Side-chain replacements in an antibody Fv modelled against a PIN domain-containing protein

The starting design was an antibody Fv, with a heavy chain (HC) and a light chain (LC), set against a PIN domain-containing protein from the Patescibacteria group. All structures were computed, and the outcomes were judged from those modelled interfaces rather than measured. Numbering is sequential along each chain, and residues without an HC or LC label belong to the target.

Target sequence: MKTSVIDANIIIRFLLHDHPSLSSLAKSIFLKAEQGKIKLYFDEVVIAEVVWTLSSFYKIKKADLVDRMEKLLSQDWVVNSKKNIIHKALLLYASSNLDYIDCWVYIVSKSQGMTLKTFDKKLKKLSLTT

Starting design: VH: QVQLTESGPGLVAPSQSLSITCTVSGFSLTDSNVHWVRQPPGKGLEWLVVIYVSDFKYYNSALKSRLSISKDNSKSQVFLKMNSLQTDDTAMYYCARKFALDYWGQGTTLTVSS VL: DIELTQSPATLSVTPGDSVSLSCRASQSVSSYLHWYQQKSHESPRLLIKYATSLQSGIPSRFSGSGSGTDFTLSINSVETEDFGMYFCQQDDSSPYTFGGGTKLEIK

Predicted starting complex, target first:
């Protein structure tokens, strides 16, 4: 089974249905994956771009954004070896007032036993309490 | 094979709380999301909530203030709680998995009556 | 919330007839529409996923078509085991609503 790398714009067009031709093309790619014909690699950098764009540019609420991302990530045809870290970052993002990148950095430090160096007081406080 | 089974109290008085359990087999809660859906007698289906593999939860906004979902992956169980029950909460309660809902339990009946 | 309107409410047919059931969404759900069958005293059973894809184990006389707002479930040559309720559901956006159903009954 063939695996393809997918970029942020395709994911955004798929989620928003906001472009007459590009959203249709995005939907067809995802339909092939849902039919078991391909797998899609969602890179963690691409996911970070999608989350930022949906939250900052399109002003989608955190809970709705995370629901949409979790639904995609729950699919067998979405692949990434760091999927469990992405899940944890999204969960922290949904339950806090942190930006997604801050959540990502914190979860990476915890999951890999690394010290977190930061000037951000919220992240520093979070590291001390957990 | 894949199986979901609901269990619950059957009959509950108004203003009390519901607690029902979905026990799954043939798949892991670490691999699939689970939904709760209800069906009042002789009526259609109402989606209530999903719990994802990550433990992220998303509720039907109309019922969010009264619903709570959780799971225990090691026991293969999903739990639904609903507070402040009224007679119009009388329904068959189903658990089902994934998007689309490819497997459903047989359902458990809740009757809310004095 | 996305409202799904199913028509007709009741469809009376003789075994061997071919039928079409309609589901109309209040806004585009793209291809994120699924069809379920529910027989008397049973749980719903998935028939068609993503508007057109037949679920494993479902007879080929069932088919789905449509995208956007207008969807059709077709049954070619209805059999006696096909009588019951049929529901559509969208999972494009939460809440993941169901239609009101179409009852398929023997004439």
């Amino acid at each position: 089974m063939k695996t393809s790398v997918i970029d942020a714009n395709i994911i955004i067009r798929f989620l928003l249905h906001d472009h007459p031709s590009l959203s249709s093309l995005a939907k067809s790619i995802f339909l092939k994956a849902e039919q078991g014909k391909i797998k899609l690699y969602f890179d963690e950098v691409v996911i970070a771009e999608v989350v930022w764009t949906l939250s900052s540019f399109y002003k989608i609420k955190k809970a709705d954004l995370v629901d949409r991302m979790e639904k995609l990530l729950s699919q067998d045809w979405v692949v990434n070896s760091k999927k469990n870290i992405i899940h944890k970052a999204l969960l922290l993002y949904a339950s806090s007032n942190l930006d997604y990148i801050d959540c990502w950095v914190y979860i990476v430090s915890k999951s890999q036993g690394m010290t977190l160096k930061t000037f951000d007081k919220k992240l520093k406080k979070l590291s001390l309490t957990t | 094979q894949v199986q979901l089974t609901e269990s619950g109290p059957g009959l509950v008085a108004p203003s009390q709380s519901l607690s029902i359990t979905c026990t799954v087999s043939g798949f892991s809660l670490t691999d699939s999301n689970v939904h709760w859906v209800r069906q009042p007698p002789g009526k259609g289906l109402e989606w209530l909530v999903v719990i994802y593999v990550s433990d992220f939860k998303y509720y039907n906004s109309a019922l969010k203030s009264r619903l709570s979902i959780s799971k225990d992956n090691s026991k293969s169980q999903v739990f639904l709680k609903m507070n402040s029950l009224q007679t119009d909460d009388t329904a068959m309660y189903y658990c089902a998995r994934k998007f689309a809902l490819d497997y459903w339990g047989q359902g458990t009946t809740l009757t809310v009556s004095s | 919330d996305i409202e799904l309107t199913q028509s007709p409410a009741t469809l009376s047919v003789t075994p061997g007839d071919s039928v079409s059931l309609s589901c109309r969404a209040s806004q585009s759900v793209s291809s994120y529409l699924h069809w379920y069958q529910q027989k008397s005293h049973e749980s719903p059973r998935l028939l068609i996923k993503y508007a057109t894809s037949l679920q494993s184990g479902i007879p080929s006389r069932f088919s789905g078509s449509g995208s956007g707002t207008d969807f059709t479930l077709s049954i070619n040559s209805v059999e006696t085991e096909d009588f019951g309720m049929y529901f559509c559901q969208q999972d494009d956006s939460s809440p993941y609503t169901f239609g009101g159903g179409t009852k398929l009954e023997i004439k």

The Fv sat across a helix bearing Asp64, Asp67, Glu70, Lys71 and Ser74. From CDR-H2, HC Tyr52, Ser54 and Tyr58 hydrogen-bonded to Asp67, Glu70 and Asp64, respectively, while HC Phe56 reached a patch including Val66, Leu91 and Ala94. HC Asn33 bonded to Ser74, and HC Phe99 rested on Lys71. LC Asp91 formed a salt bridge with Lys71, LC Tyr96 bonded to Asp67, and other LC residues met Phe14, His17, Lys27 and Glu34.

Trial 1. LC Y96H was predicted to be harmless, ranking about level with the start, which remained the running best. The shorter histidine in CDR-L3 gave up the tyrosine's hydrogen bond to Asp67, and LC Asp91 lost its packing against Lys71. LC Ser94 gained a bond to Asp67, which may have compensated.

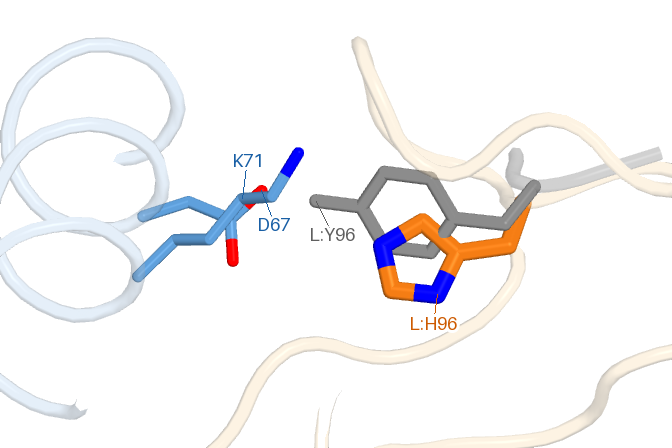
LC Y96H is shown near Asp67 and Lys71, with the old side chain gray, the new one orange and target residues blue. Dashes in these pictures mark polar contacts in a single prediction; a bond that most other predictions lack is treated as absent in the text.

Trial 2. HC Y58G + LC Y96F was predicted to be harmful. HC Tyr58 had lain against Ala63, Asp64 and Asp67 and hydrogen-bonded to Asp64, whereas glycine only grazed Asp67. LC Phe96, lacking a hydroxyl, lost the bond to Asp67. Removing an entire ring was plausibly the greater cost, although the replacements were not tested separately.

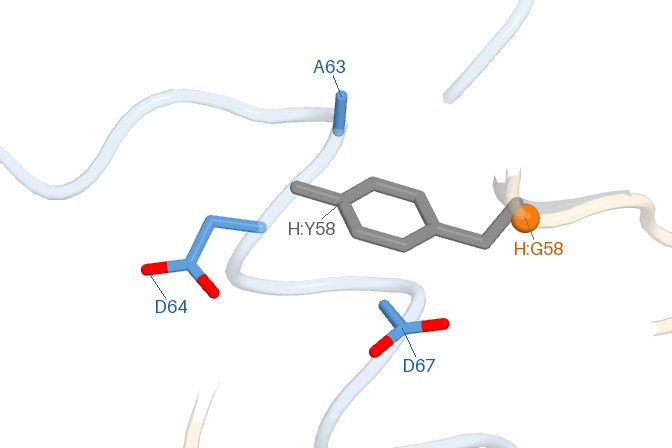
HC Y58G is shown with Ala63, Asp64 and Asp67.

Trial 3. HC S54Y was predicted to be very harmful. The serine had hydrogen-bonded to Glu70 while nestling against His87, and with tyrosine the complex could not be modelled reliably. A large ring probably did not fit between these residues, which belong to different helices.

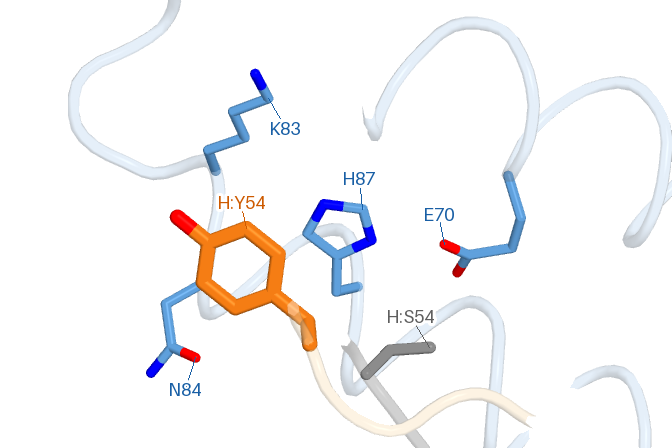
HC S54Y is shown with Glu70, Lys83, Asn84 and His87.

Trial 4. For HC S54R, the prediction was severe harm, again without a dependable binding arrangement. Arginine might in principle have exchanged the serine's hydrogen bond for a salt bridge with Glu70. The result suggested that size mattered more here than complementary charge.

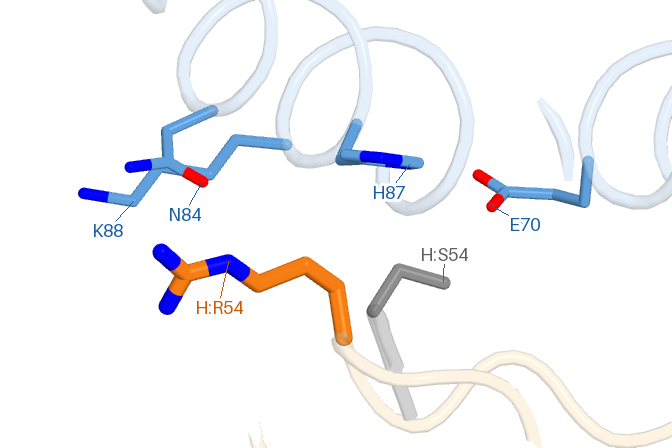
HC S54R is shown with Glu70, Asn84, His87 and Lys88.

Trial 5. HC Y52F + HC F56M was predicted to be strongly harmful, and the placement of the Fv became uncertain. Phenylalanine removed the hydroxyl with which HC Tyr52 could bond to Asp67. Methionine put a flexible chain where the flat HC Phe56 ring had covered Val66, Asp67, Glu70, Leu91 and Ala94. Either change could have been responsible.

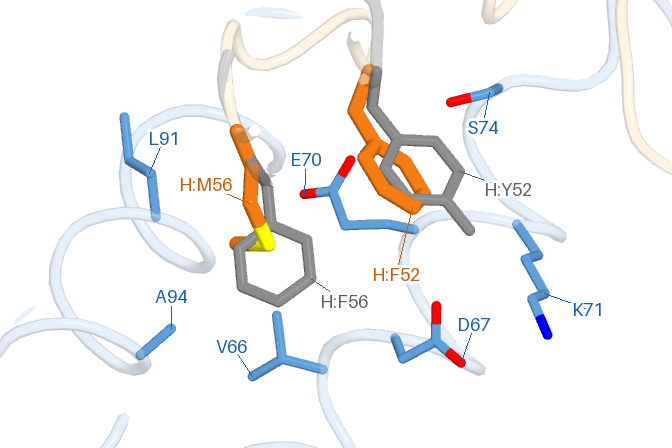
HC Y52F + HC F56M is shown with Val66, Asp67, Glu70, Lys71, Leu91 and Ala94.

Trial 6. HC Y52R + HC K98N was also predicted to be very harmful. It removed the HC Tyr52 ring from Asp67, Glu70 and Lys71, along with a CDR-H3 lysine that had only brushed Asp76. No trustworthy model showed the new contacts. The tyrosine's central position made it the likelier cause, though the lysine may have supported its own loop.

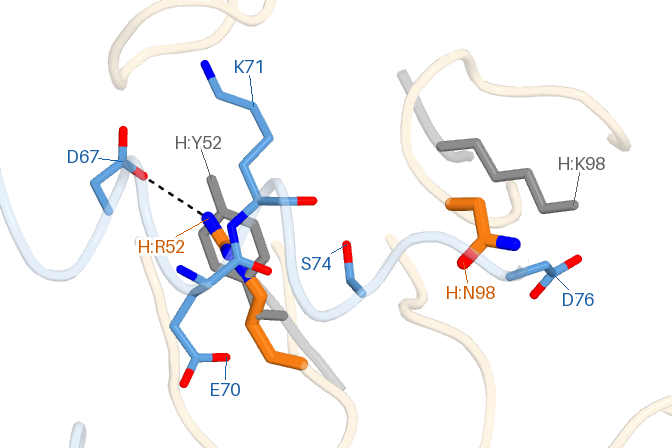
HC Y52R + HC K98N is shown with Asp67, Glu70, Lys71 and Asp76.

Trial 7. With HC N33Q + HC Y52E, the predicted effect was highly harmful, and no convincing complex emerged. Glutamine lengthened the CDR-H1 side chain that had bonded to Ser74, possibly spoiling its geometry. Glutamate replaced the tyrosine with a negative charge beside Asp67 and Glu70, where repulsion would be expected.

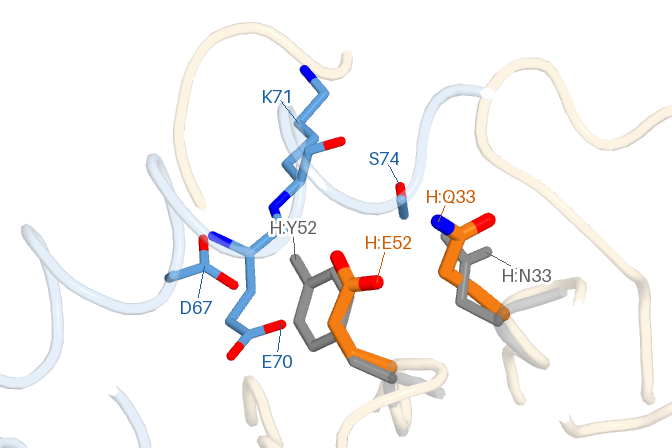
HC N33Q + HC Y52E is laid onto the earlier design's pose, with Asp67, Glu70, Lys71 and Ser74.

Trial 8. HC Y52R + LC Y96G was predicted to be harmful by a wide margin. The arginine formed a salt bridge with Asp67 and still lay against Glu70 and Lys71. However, LC Gly96 made no lasting target contact, and HC Tyr58 lost its packing on Ala63 and Asp64. Neither the salt bridge nor a new bond from LC Ser94 to Asp67 appeared to make up for removing both tyrosines.

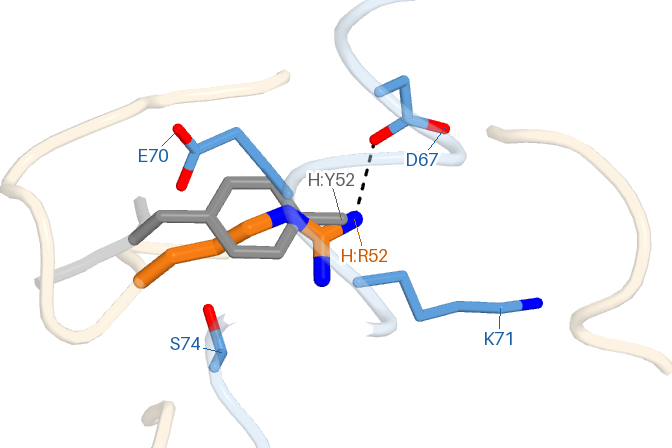
HC Y52R is shown with Asp67, Glu70, Lys71 and Ser74.

Trial 9. HC S32Y + LC S94G was predicted to be helpful and became the running best. HC position 32, in CDR-H1, had no persistent target contact before or after, and LC position 94 only skimmed Asp67 as either residue. Elsewhere, the framework residue LC Ser67 gained a hydrogen bond to Lys27. Contacts at the replaced positions did not explain the gain, and neither replacement could be credited alone. An indirect effect on loop shape was possible.

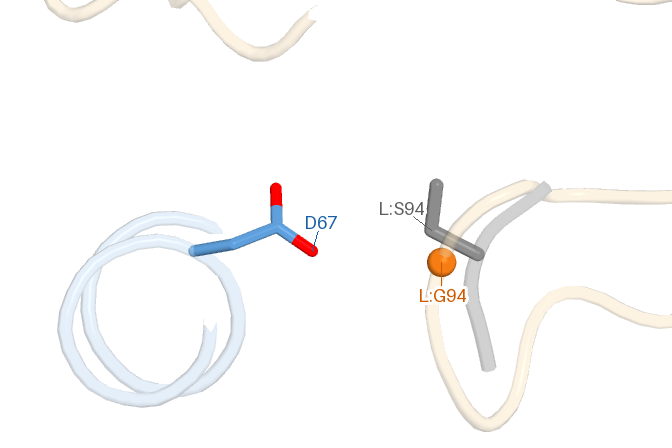
LC S94G is shown beside Asp67.

Trial 10. Made on the new running best, HC Y52R + HC S54R was predicted to be severely harmful and left the docking unresolved. HC Tyr52 had been bonding to both the side chain and backbone of Asp67, and HC Ser54 to Glu70. Although the arginines faced an acidic surface, they probably could not reproduce that close fit. HC S54R alone had already been very costly on the starting design.

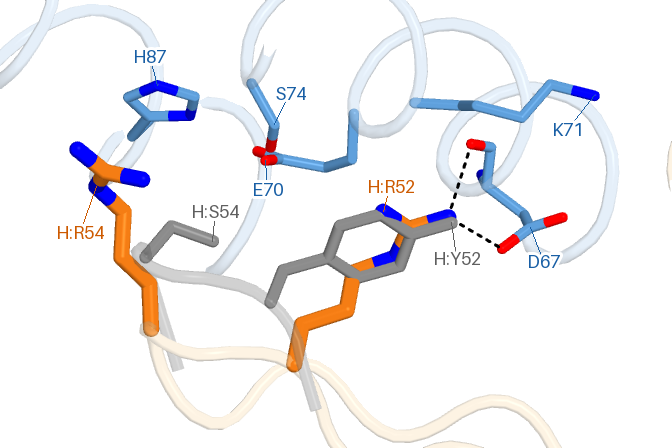
HC Y52R + HC S54R is shown with Asp67, Glu70, Lys71 and His87.

Trial 11. The prediction for HC Y52E + LC Y32K was strongly harmful. LC Tyr32, in CDR-L1, had leaned on Phe14 and Glu34 and hydrogen-bonded to Glu34. Lysine might have paired with that glutamate, but no credible model was obtained. As in trial 7, trading HC Tyr52 for an acid beside Asp67 and Glu70 was a plausible cause.

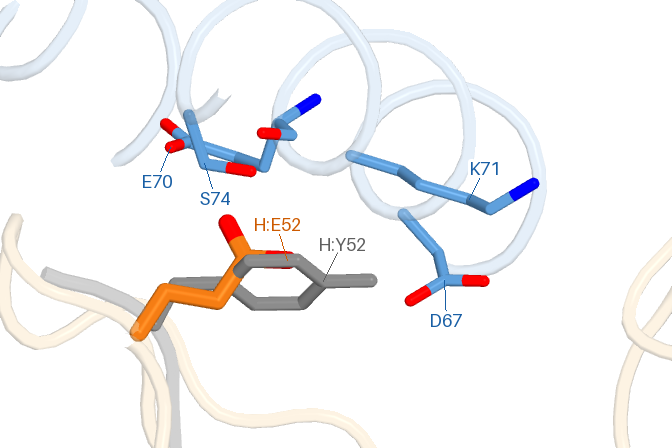
HC Y52E is laid onto the earlier design's pose, with Asp67, Glu70, Lys71 and Ser74.

Trial 12. HC S54T was predicted to be harmful, though less so than tyrosine or arginine had been. Threonine stayed against His87 but lost the hydrogen bond to Glu70 despite keeping a hydroxyl. The bond from HC Asn33 to Ser74 also disappeared, as did the packing of HC Tyr52 on Asp67 and LC Tyr50 on Glu34. Even an added methyl group seemed enough to disturb the seating of the Fv.

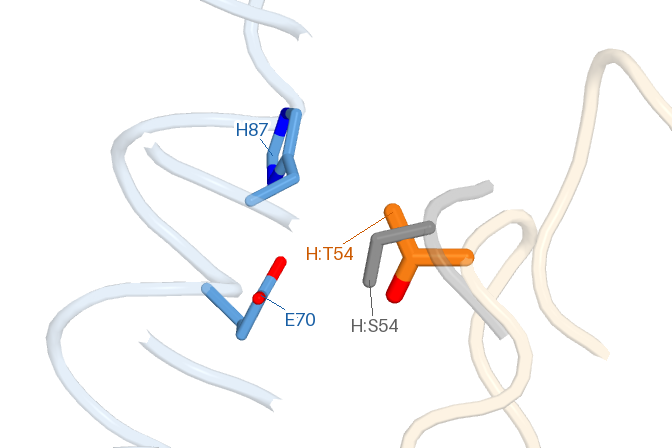
HC S54T is shown with Glu70 and His87.

Trial 13. LC Y32N was predicted to be helpful and was carried forward into the running best. The tyrosine's contacts with Phe14 and Glu34 vanished, and asparagine made only marginal contact with Lys71. However, the framework residue LC Lys49 gained a salt bridge with Glu34, and LC Ser28 gained a hydrogen bond to His17. The smaller side chain may have let the LC settle differently and freed Glu34 for a charged partner.

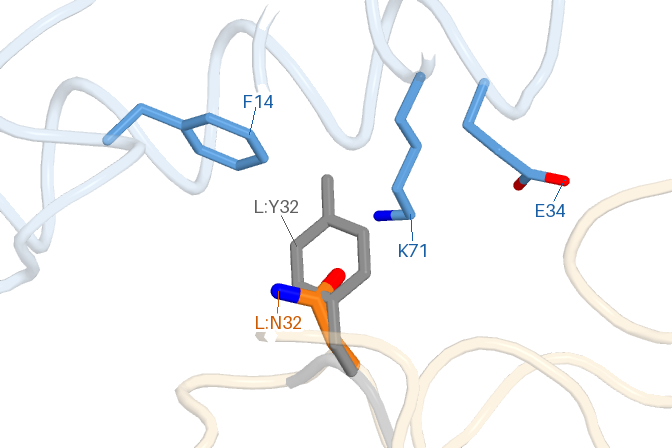
LC Y32N is shown with Phe14, Glu34 and Lys71.

Trial 14. HC Y58W + LC Y96L was predicted to be very harmful. Tryptophan covered Ala63, Asp64 and Asp67 but lacked the tyrosine's hydrogen bond to Asp64, and leucine lost the bond to Asp67. HC Lys98 gained a salt bridge with Asp76, and LC Tyr50 and Ser53 bonded to Gln75 and Glu34, respectively. Meanwhile, HC Asn33 released Ser74, LC Ser28 released His17, and HC Tyr52 no longer packed against Asp67. The Fv appeared to have shifted, gaining peripheral contacts at the expense of central ones.

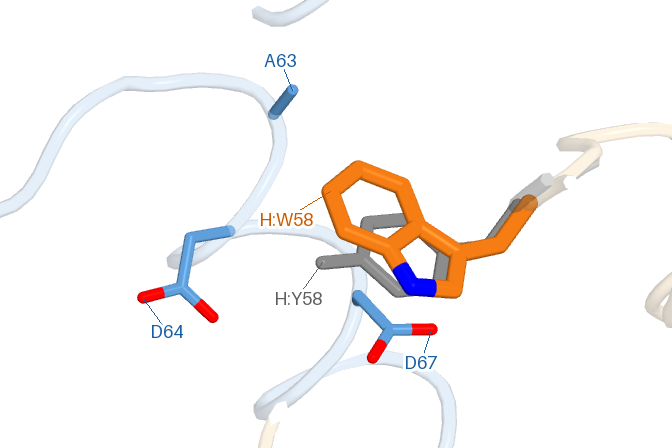
HC Y58W is shown with Ala63, Asp64 and Asp67.

Trial 15. HC Y58E + HC F99Y was predicted to be highly harmful, with no well-defined complex. Glutamate removed the ring that had rested on Ala63 and Asp67 and introduced a like charge near Asp64, its former hydrogen-bond partner. Tyrosine added a hydroxyl to the CDR-H3 ring lying against Lys71. Repulsion was a reasonable explanation, but the separate effects remained unknown.

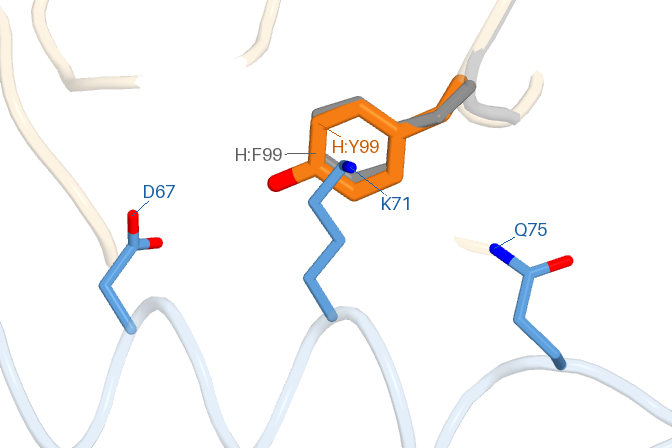
HC F99Y is laid onto the earlier design's pose, with Asp67, Lys71 and Gln75.

The best design overall came from trial 13 and carried HC S32Y + LC Y32N + LC S94G. It was predicted to be far better than the start, with a confidently modelled interface.

Final design: VH: QVQLTESGPGLVAPSQSLSITCTVSGFSLTDYNVHWVRQPPGKGLEWLVVIYVSDFKYYNSALKSRLSISKDNSKSQVFLKMNSLQTDDTAMYYCARKFALDYWGQGTTLTVSS VL: DIELTQSPATLSVTPGDSVSLSCRASQSVSSNLHWYQQKSHESPRLLIKYATSLQSGIPSRFSGSGSGTDFTLSINSVETEDFGMYFCQQDDSGPYTFGGGTKLEIK

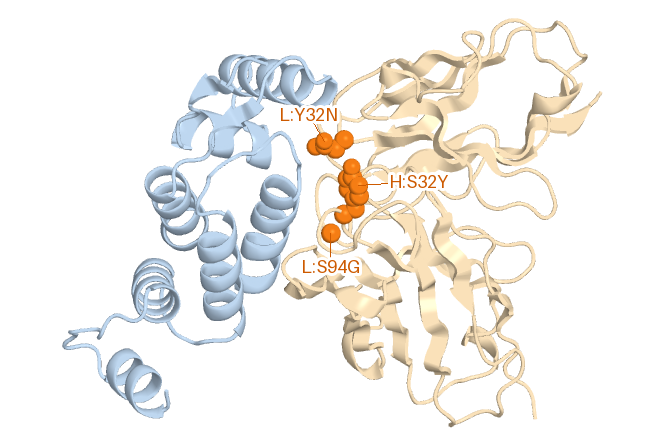
The final complex is shown with the target pale blue, the binder pale orange and side chains that differ from the start as orange spheres.

For this target, the predictions favored a CDR-H2 that met the acidic helix with aromatic rings and uncharged hydrogen-bond donors: HC Tyr52 at Asp67, HC Tyr58 at Asp64, and HC Phe56 on the hydrophobic patch. These positions were only changed in pairs, so the evidence for each was indirect. The clearest preference was for a small serine at HC position 54, beside Glu70. The best model also kept HC Asn33 at Ser74, HC Phe99 and LC Asp91 at Lys71, and LC Tyr96 at Asp67, although histidine was tolerated there in the starting design. The gains came outside this core, from asparagine at LC position 32 and from HC Tyr32 together with LC Gly94, and were accompanied by polar LC contacts with His17, Lys27 and Glu34. The predictions argued against enlarging HC Ser54, placing acids opposite the acidic helix, or giving up central tyrosines for salt bridges or nonpolar packing.